Interviewer: The target is N(4)-acetylcytidine amidohydrolase from Pasteurella multocida, and the site spans helices, strands and loops with both charged and nonpolar residues. The binder is a nanobody.

Target sequence: MDSNKITFFTRFEQDILAGRKTITIRDKSESSFQPNQILAVYTNETDRFFANIKVLSVTPIHFEALSEAHAQQENMTLPELRQVIKEIYPQEDCFWVIAFELVD

Starting nanobody: QVQLVESGGGLVQPGGSLRLSCVASGFTFTFSINYAMGWFRQAPGKEREGLSRIDLDDGGGTSYSDSVKGRFTISRDNAKNTVYLQMNSLKPEDTAVYYCARTVTLTDSGKSKEYWGQGTQVTVSS

Co-folded model of the target and the binder:
């Protein structure tokens, strides 16, 4: 595992570069990033570097606390986000919100 | 529970055509890029091969592997919760068990969940 690398699907690249996407929701396996850590960002589909981001915070969140703001960051409605998370993580109820900003 | 049931397999001569169907239950097709359906196949002794994908958003984007592009066509009928694979110009190397799959992707992290059907046998032989 590369501890200074994170991936996103390509459809989020422009949102990240424009500063519209500033959080990501991850599971425990990506919960160990630290504030001020610099991550190299790659596309998931093609493993292509496109940005560096600085981690601002890593905050645990229960499934029940997911909000419309979280869903908007995922380009979903809240019902869609909850359904997608339940399907992928049927036995997990704790996730991590990673807030970040683009670094030149 | 999500269930996917394939049908339409069988024996066909080289150069022939078959149309596979995958009837889905336990979910409604949603107009979201987070959800896709696809076809895979596995021949004896080989790894499972992805053939085609159709996105379930309004655009319905499709993609194909190089091995089937131009010969196979994926389509959907939302009213019947069904995805099809039209297979033309079949060759002996297309002999395999064909599987329907539903993929749910968390949009920004690359994590996914896949649901699989039981498979339907396609045999291309003279």
């Amino acid at each position: 595992m590369d501890s200074n690398k994170i991936t996103f699907f390509t459809r989020f690249e422009q949102d990240i570069l424009a500063g519209r996407k500033t959080i990501t929701i991850r599971d425990k396996s990506e919960s160990s990033f630290q504030p001020n850590q610099i991550l190299a960002v790659y596309t998931n589909e093609t493993d292509r570097f496109f940005a560096n981001i600085k981690v601002l915070s890593v905050t645990p969140i229960h499934f029940e606390a997911l909000s419309e703001a979280h869903a908007q960051q995922e380009n979903m409605t809240l019902p869609e986000l909850r359904q997608v998370i339940k399907e992928i993580y049927p036995q997990e109820d704790c996730f991590w919100v990673i807030a970040f900003e683009l670094v030149d | 529970q999500v269930q996917l049931v394939e049908s339409g397999g069988g024996l066909v001569q080289p150069g022939g055509s078959l149309r596979l169907s995958c009837v889905a239950s336990g979910f409604t097709f949603t107009f979201s890029i987070n959800y896709a359906m696809g076809w895979f196949r596995q021949a004896p002794g080989k790894e499972r091969e992805g053939l085609s994908r159709i996105d379930l958003d309004d655009g319905g984007g499709t993609s194909y592997s190089d091995s089937v592009k131009g010969r196979f066509t994926i389509s959907r009928d939302n009213a019947k919760n069904t995805v099809y694979l039209q297979m033309n110009s079949l060759k002996p190397e297309d002999t395999a068990v064909y599987y329907c799959a539903r993929t749910v992707t968390l949009t920004d992290s690359g994590k996914s969940k896949e649901y699989w059907g039981q498979g339907t046998q396609v045999t291309v032989s003279s």

How should we read the comparisons?

Designer: Every structure and binding outcome here is a computational prediction, not an experimental finding. Each round modifies the best design so far, called the reference. Numbering is sequential along each chain, without an antibody scheme.

Interviewer: We begin in the binder's CDR3, with D to L at position 108. What happens?

Designer: The aspartate lies against target F8 and F12, forms a salt bridge with K21, and hydrogen-bonds to T24 and, through backbone, R26, though it sits near the like-charged E74. With leucine, the design ranks far lower, so aspartate stays. No reliable pose emerges, probably because leucine cannot satisfy that polar network.

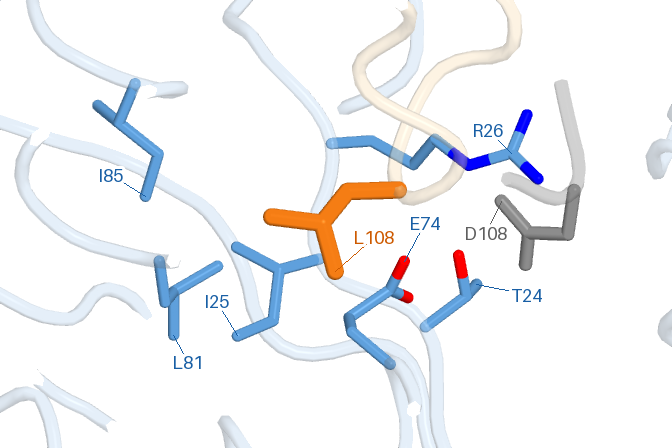
D to L at position 108, with the old binder overlaid on the new pose, the old side chain gray, the new one orange and target residues including T24, R26 and E74 blue. In every panel, a dashed line is a polar contact in that particular model; the text goes by what most predictions agree on, which may be fewer bonds.

Interviewer: And next door, T to G at position 107?

Designer: Threonine touches target F12 and M76, hydrogen-bonds to E74 and makes a backbone hydrogen bond to R11. The glycine version ranks higher and becomes the reference. Glycine only grazes these residues, and binder R102 loses its salt bridge to target E87, so contacts don't explain the gain. Perhaps the loop bends more comfortably.

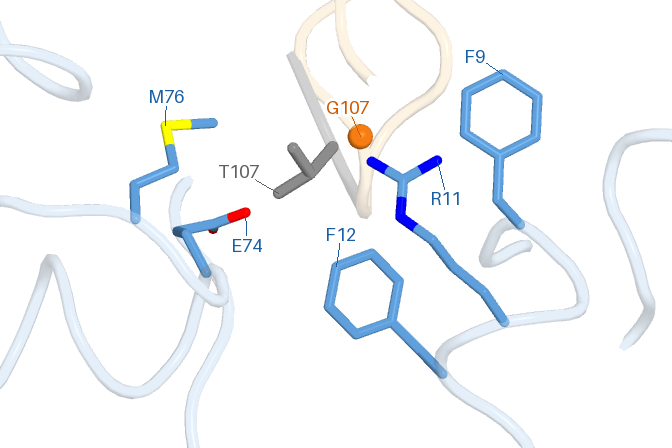
T to G at position 107, with target R11, F12, E74 and M76.

Interviewer: What about S to Y at position 32, in CDR1?

Designer: Serine hydrogen-bonds to target E80. The replacement underperforms in silico and is dropped. Tyrosine rests against E80 without that bond, which may account for the loss, although contacts also shift elsewhere.

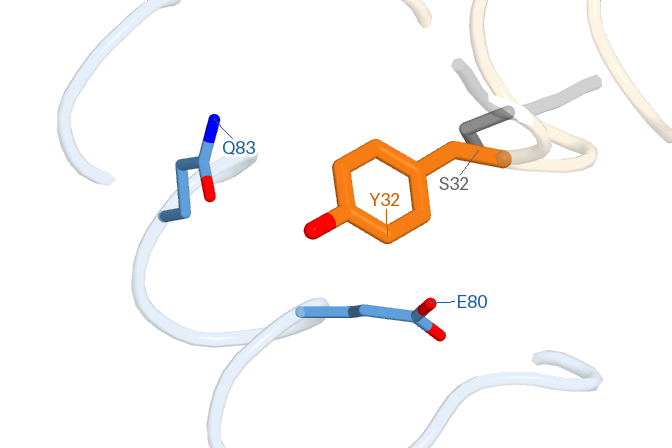
S to Y at position 32, with target E80 and Q83.

Interviewer: How does CDR3 take S to A at position 112 together with E to Y at position 114?

Designer: The serine just brushes target I88, and the glutamate has no lasting target contact. The pair ranks worse, leaving the reference unchanged. Neither new residue engages the target steadily. Other contacts rearrange, and we cannot blame either replacement alone.

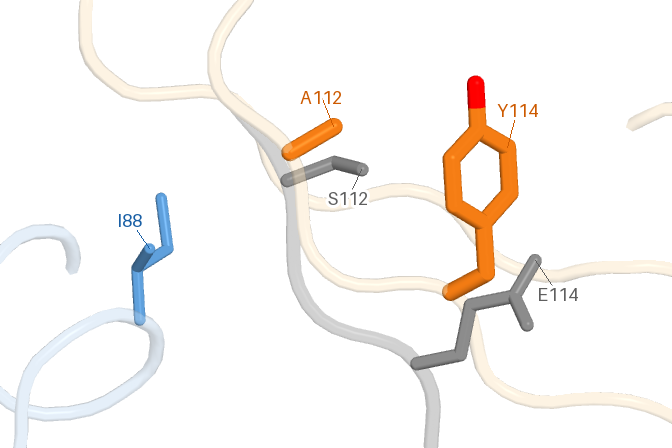
S to A at position 112 and E to Y at position 114, with target I88.

Interviewer: What does L to F at position 106 do?

Designer: In the reference, this CDR3 leucine leans on target V84. The modelled interaction gets stronger, and phenylalanine is carried forward. Its ring reaches target I25, V84, I85 and Y89, suggesting that it fills a hydrophobic pocket more completely. Binder K111 also gains a hydrogen bond to target S29.

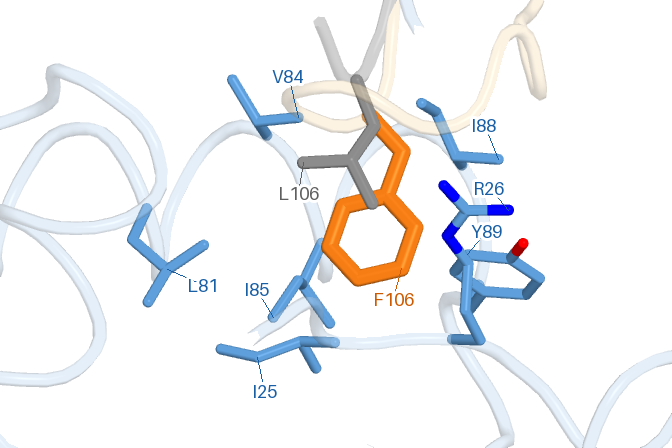
L to F at position 106, with target I25, V84, I85 and Y89.

Interviewer: Back in CDR1, how about N to M at position 34?

Designer: Asparagine hydrogen-bonds to target R11 and touches M76 and V84. Methionine makes a poorer predicted binder, so asparagine remains. The new side chain meets R11 and M76 without the hydrogen bond, while binder Y35 loses its contact with target V84 and its bond to E87. A longer side chain may unsettle that neighbour.

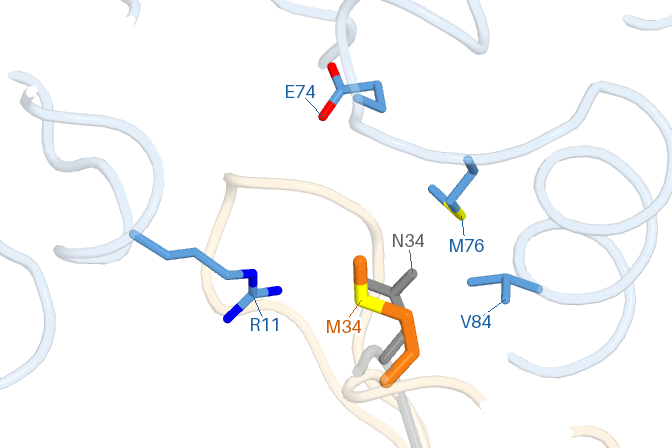
N to M at position 34, with target R11, M76 and V84.

Interviewer: And I to P at position 33?

Designer: Isoleucine sits against target R11. The ranking is essentially unchanged, and the reference keeps isoleucine. Proline touches R11 too, so either shape seems adequate, with gains and losses elsewhere perhaps cancelling.

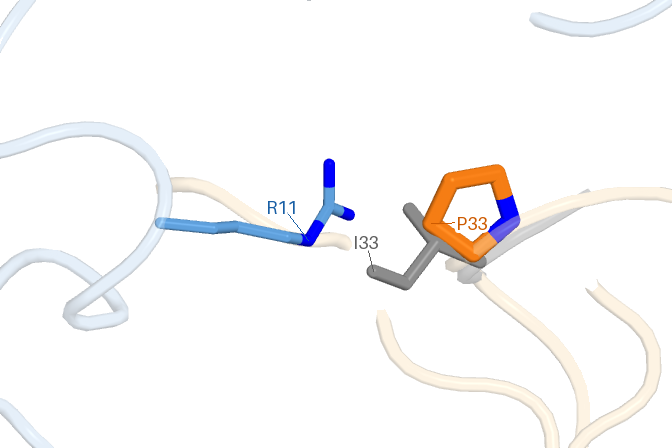
I to P at position 33, with target R11.

Interviewer: What comes of pairing T to N at position 30 with S to Q at position 109?

Designer: The CDR1 threonine has no persistent target partner, while the CDR3 serine touches target R26. This design outperforms the reference in silico, and both replacements are kept. Binder N30 still lacks a steady partner, but Q109 retains R26 and adds a backbone hydrogen bond to target N44. Binder T28 also meets target Q83. Those contacts may help, though this round cannot separate the two replacements.

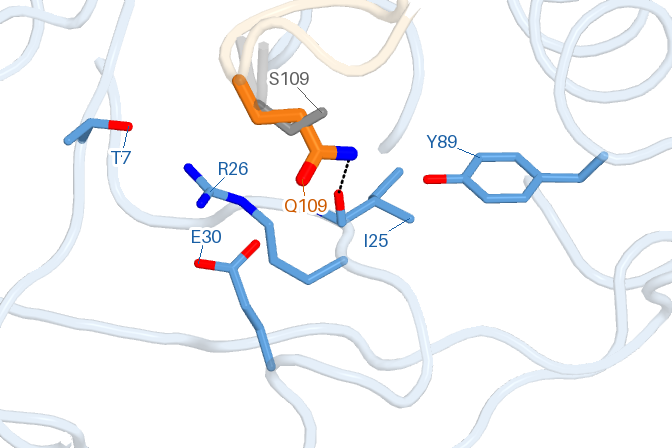
S to Q at position 109, with target T7, R26 and E30.

Interviewer: From there, what about Q to T at position 109?

Designer: Glutamine brings the R26 contact and N44 bond just described. Threonine ranks about level, and glutamine stays. Threonine still touches target R26 but lacks the N44 bond, which suggests that bond is dispensable.

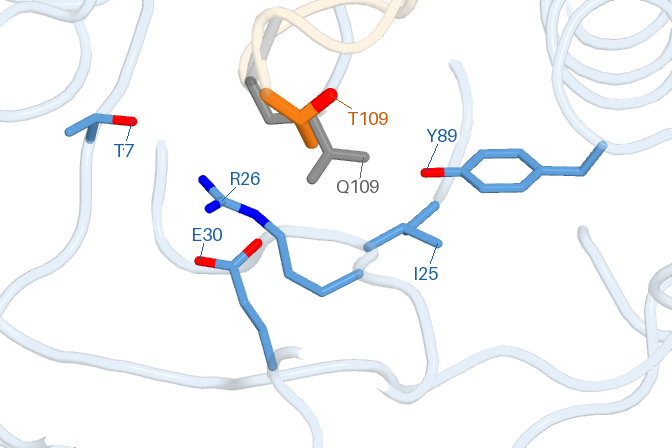
Q to T at position 109, with target T7, R26 and E30.

Interviewer: How does N to W at position 34 fare?

Designer: Asparagine now rests on target M76 and V84. The modelled interaction gets much weaker, and tryptophan is discarded. It keeps both contacts and adds target R11, F12 and N75, but binder T28 and F29 lose contacts on the target helix bearing E80 and Q83. As with methionine, extra bulk seems to disturb other CDR1 residues. Touching more locally can come at a cost elsewhere.

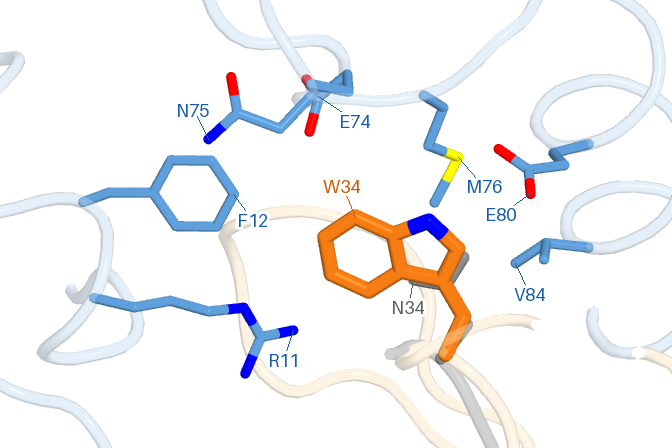
N to W at position 34, with target R11, F12, N75, M76 and V84.

Interviewer: In CDR3, what follows from K to L at position 113?

Designer: Lysine lies along target I88. The variant ranks far worse, so lysine is retained. Leucine only skims target E87 and I88, and binder T28 and F29 again lose helix contacts. Lysine's reach, and possibly its positive charge near E87, may suit this spot better.

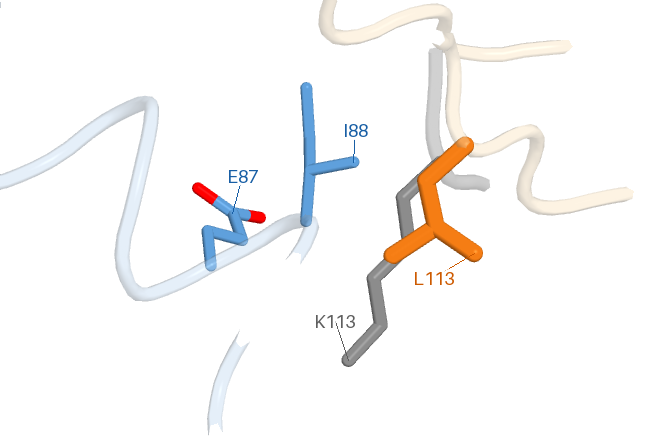
K to L at position 113, with target E87 and I88.

Interviewer: What about the reversal, F to L at position 106?

Designer: Phenylalanine is now nestled among target I25, L81, V84, I85 and Y89. Going back ranks lower, so the ring stays. Leucine keeps V84, I85 and Y89 but misses I25 and L81, supporting the idea that this pocket prefers the larger side chain.

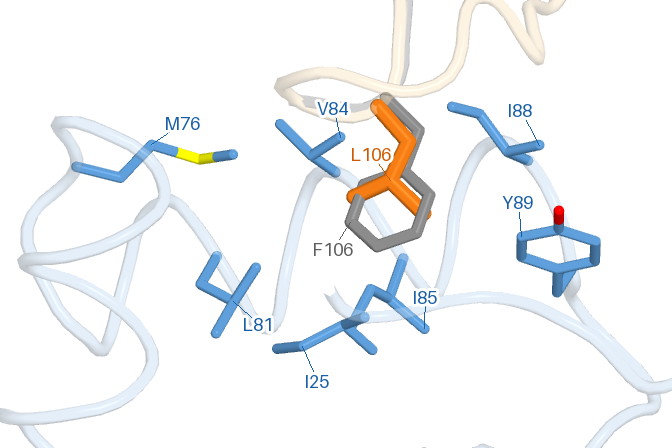
F to L at position 106, with target I25, L81, V84, I85 and Y89.

Interviewer: And G to E at position 110, in the same loop?

Designer: Glycine makes only glancing contact with target F9 and N44. Glutamate gives a much poorer predicted binder and is not adopted. It scarcely reaches target T7, F9 and N44, while binder T28 and F29 lose helix contacts. The local contacts explain little; the loop may need glycine's flexibility or tolerate added charge badly.

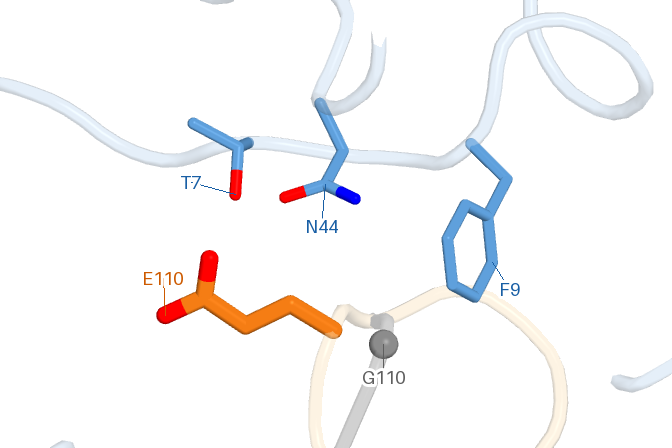
G to E at position 110, with target T7, F9 and N44.

Interviewer: What happens with F to E at position 29, in CDR1?

Designer: The ring covers target P79, E80 and Q83. The replacement underperforms in silico by a wide margin, and phenylalanine stays. Glutamate finds no stable partner, binder I33 and N34 lose their packing, and binder T28 shifts to target V84 and E87. Removing a broad nonpolar surface and putting negative charge near target E80 probably displaces the loop.

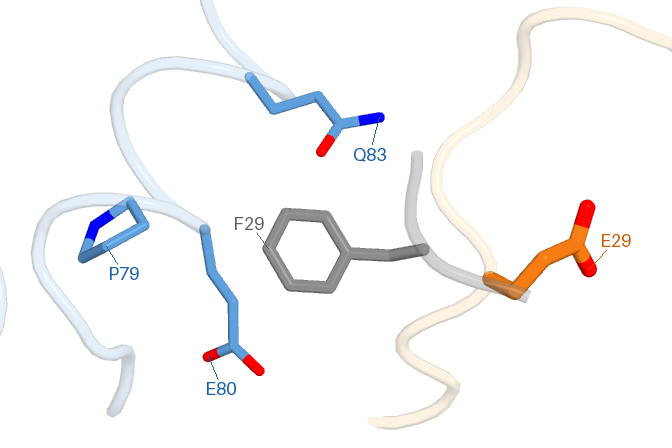
F to E at position 29, with target P79, E80 and Q83.

Interviewer: Which design is best overall?

Designer: The one combining T to N at position 30, L to F at position 106, T to G at position 107 and S to Q at position 109. It ranks far higher than the start, with moderate confidence in its predicted interface.

Final nanobody: QVQLVESGGGLVQPGGSLRLSCVASGFTFNFSINYAMGWFRQAPGKEREGLSRIDLDDGGGTSYSDSVKGRFTISRDNAKNTVYLQMNSLKPEDTAVYYCARTVTFGDQGKSKEYWGQGTQVTVSS

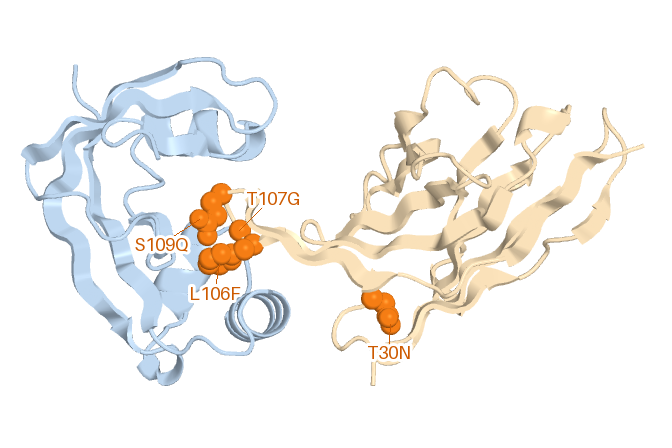
The whole final complex, with the target pale blue, the binder pale orange and side chains that differ from the start as orange spheres.

Interviewer: So what does this target want from a binder?

Designer: The predictions favor a CDR3 with aspartate at 108 for the polar network around target K21, T24 and R26, and phenylalanine at 106 for the hydrophobic pocket. They prefer glycine at 107 and 110, and lysine at 113 beside target I88. In CDR1, they favor phenylalanine at 29 against the target helix and a compact asparagine at 34, and prefer serine to tyrosine at 32. Binder position 33 tolerates proline, and 109 tolerates threonine.

They argue against leucine at 108 or 113, glutamate at 29 or 110, and extra bulk at 34. Several of the largest predicted losses coincide with binder F29 losing its helix contacts, so judge each replacement by what happens across both loops.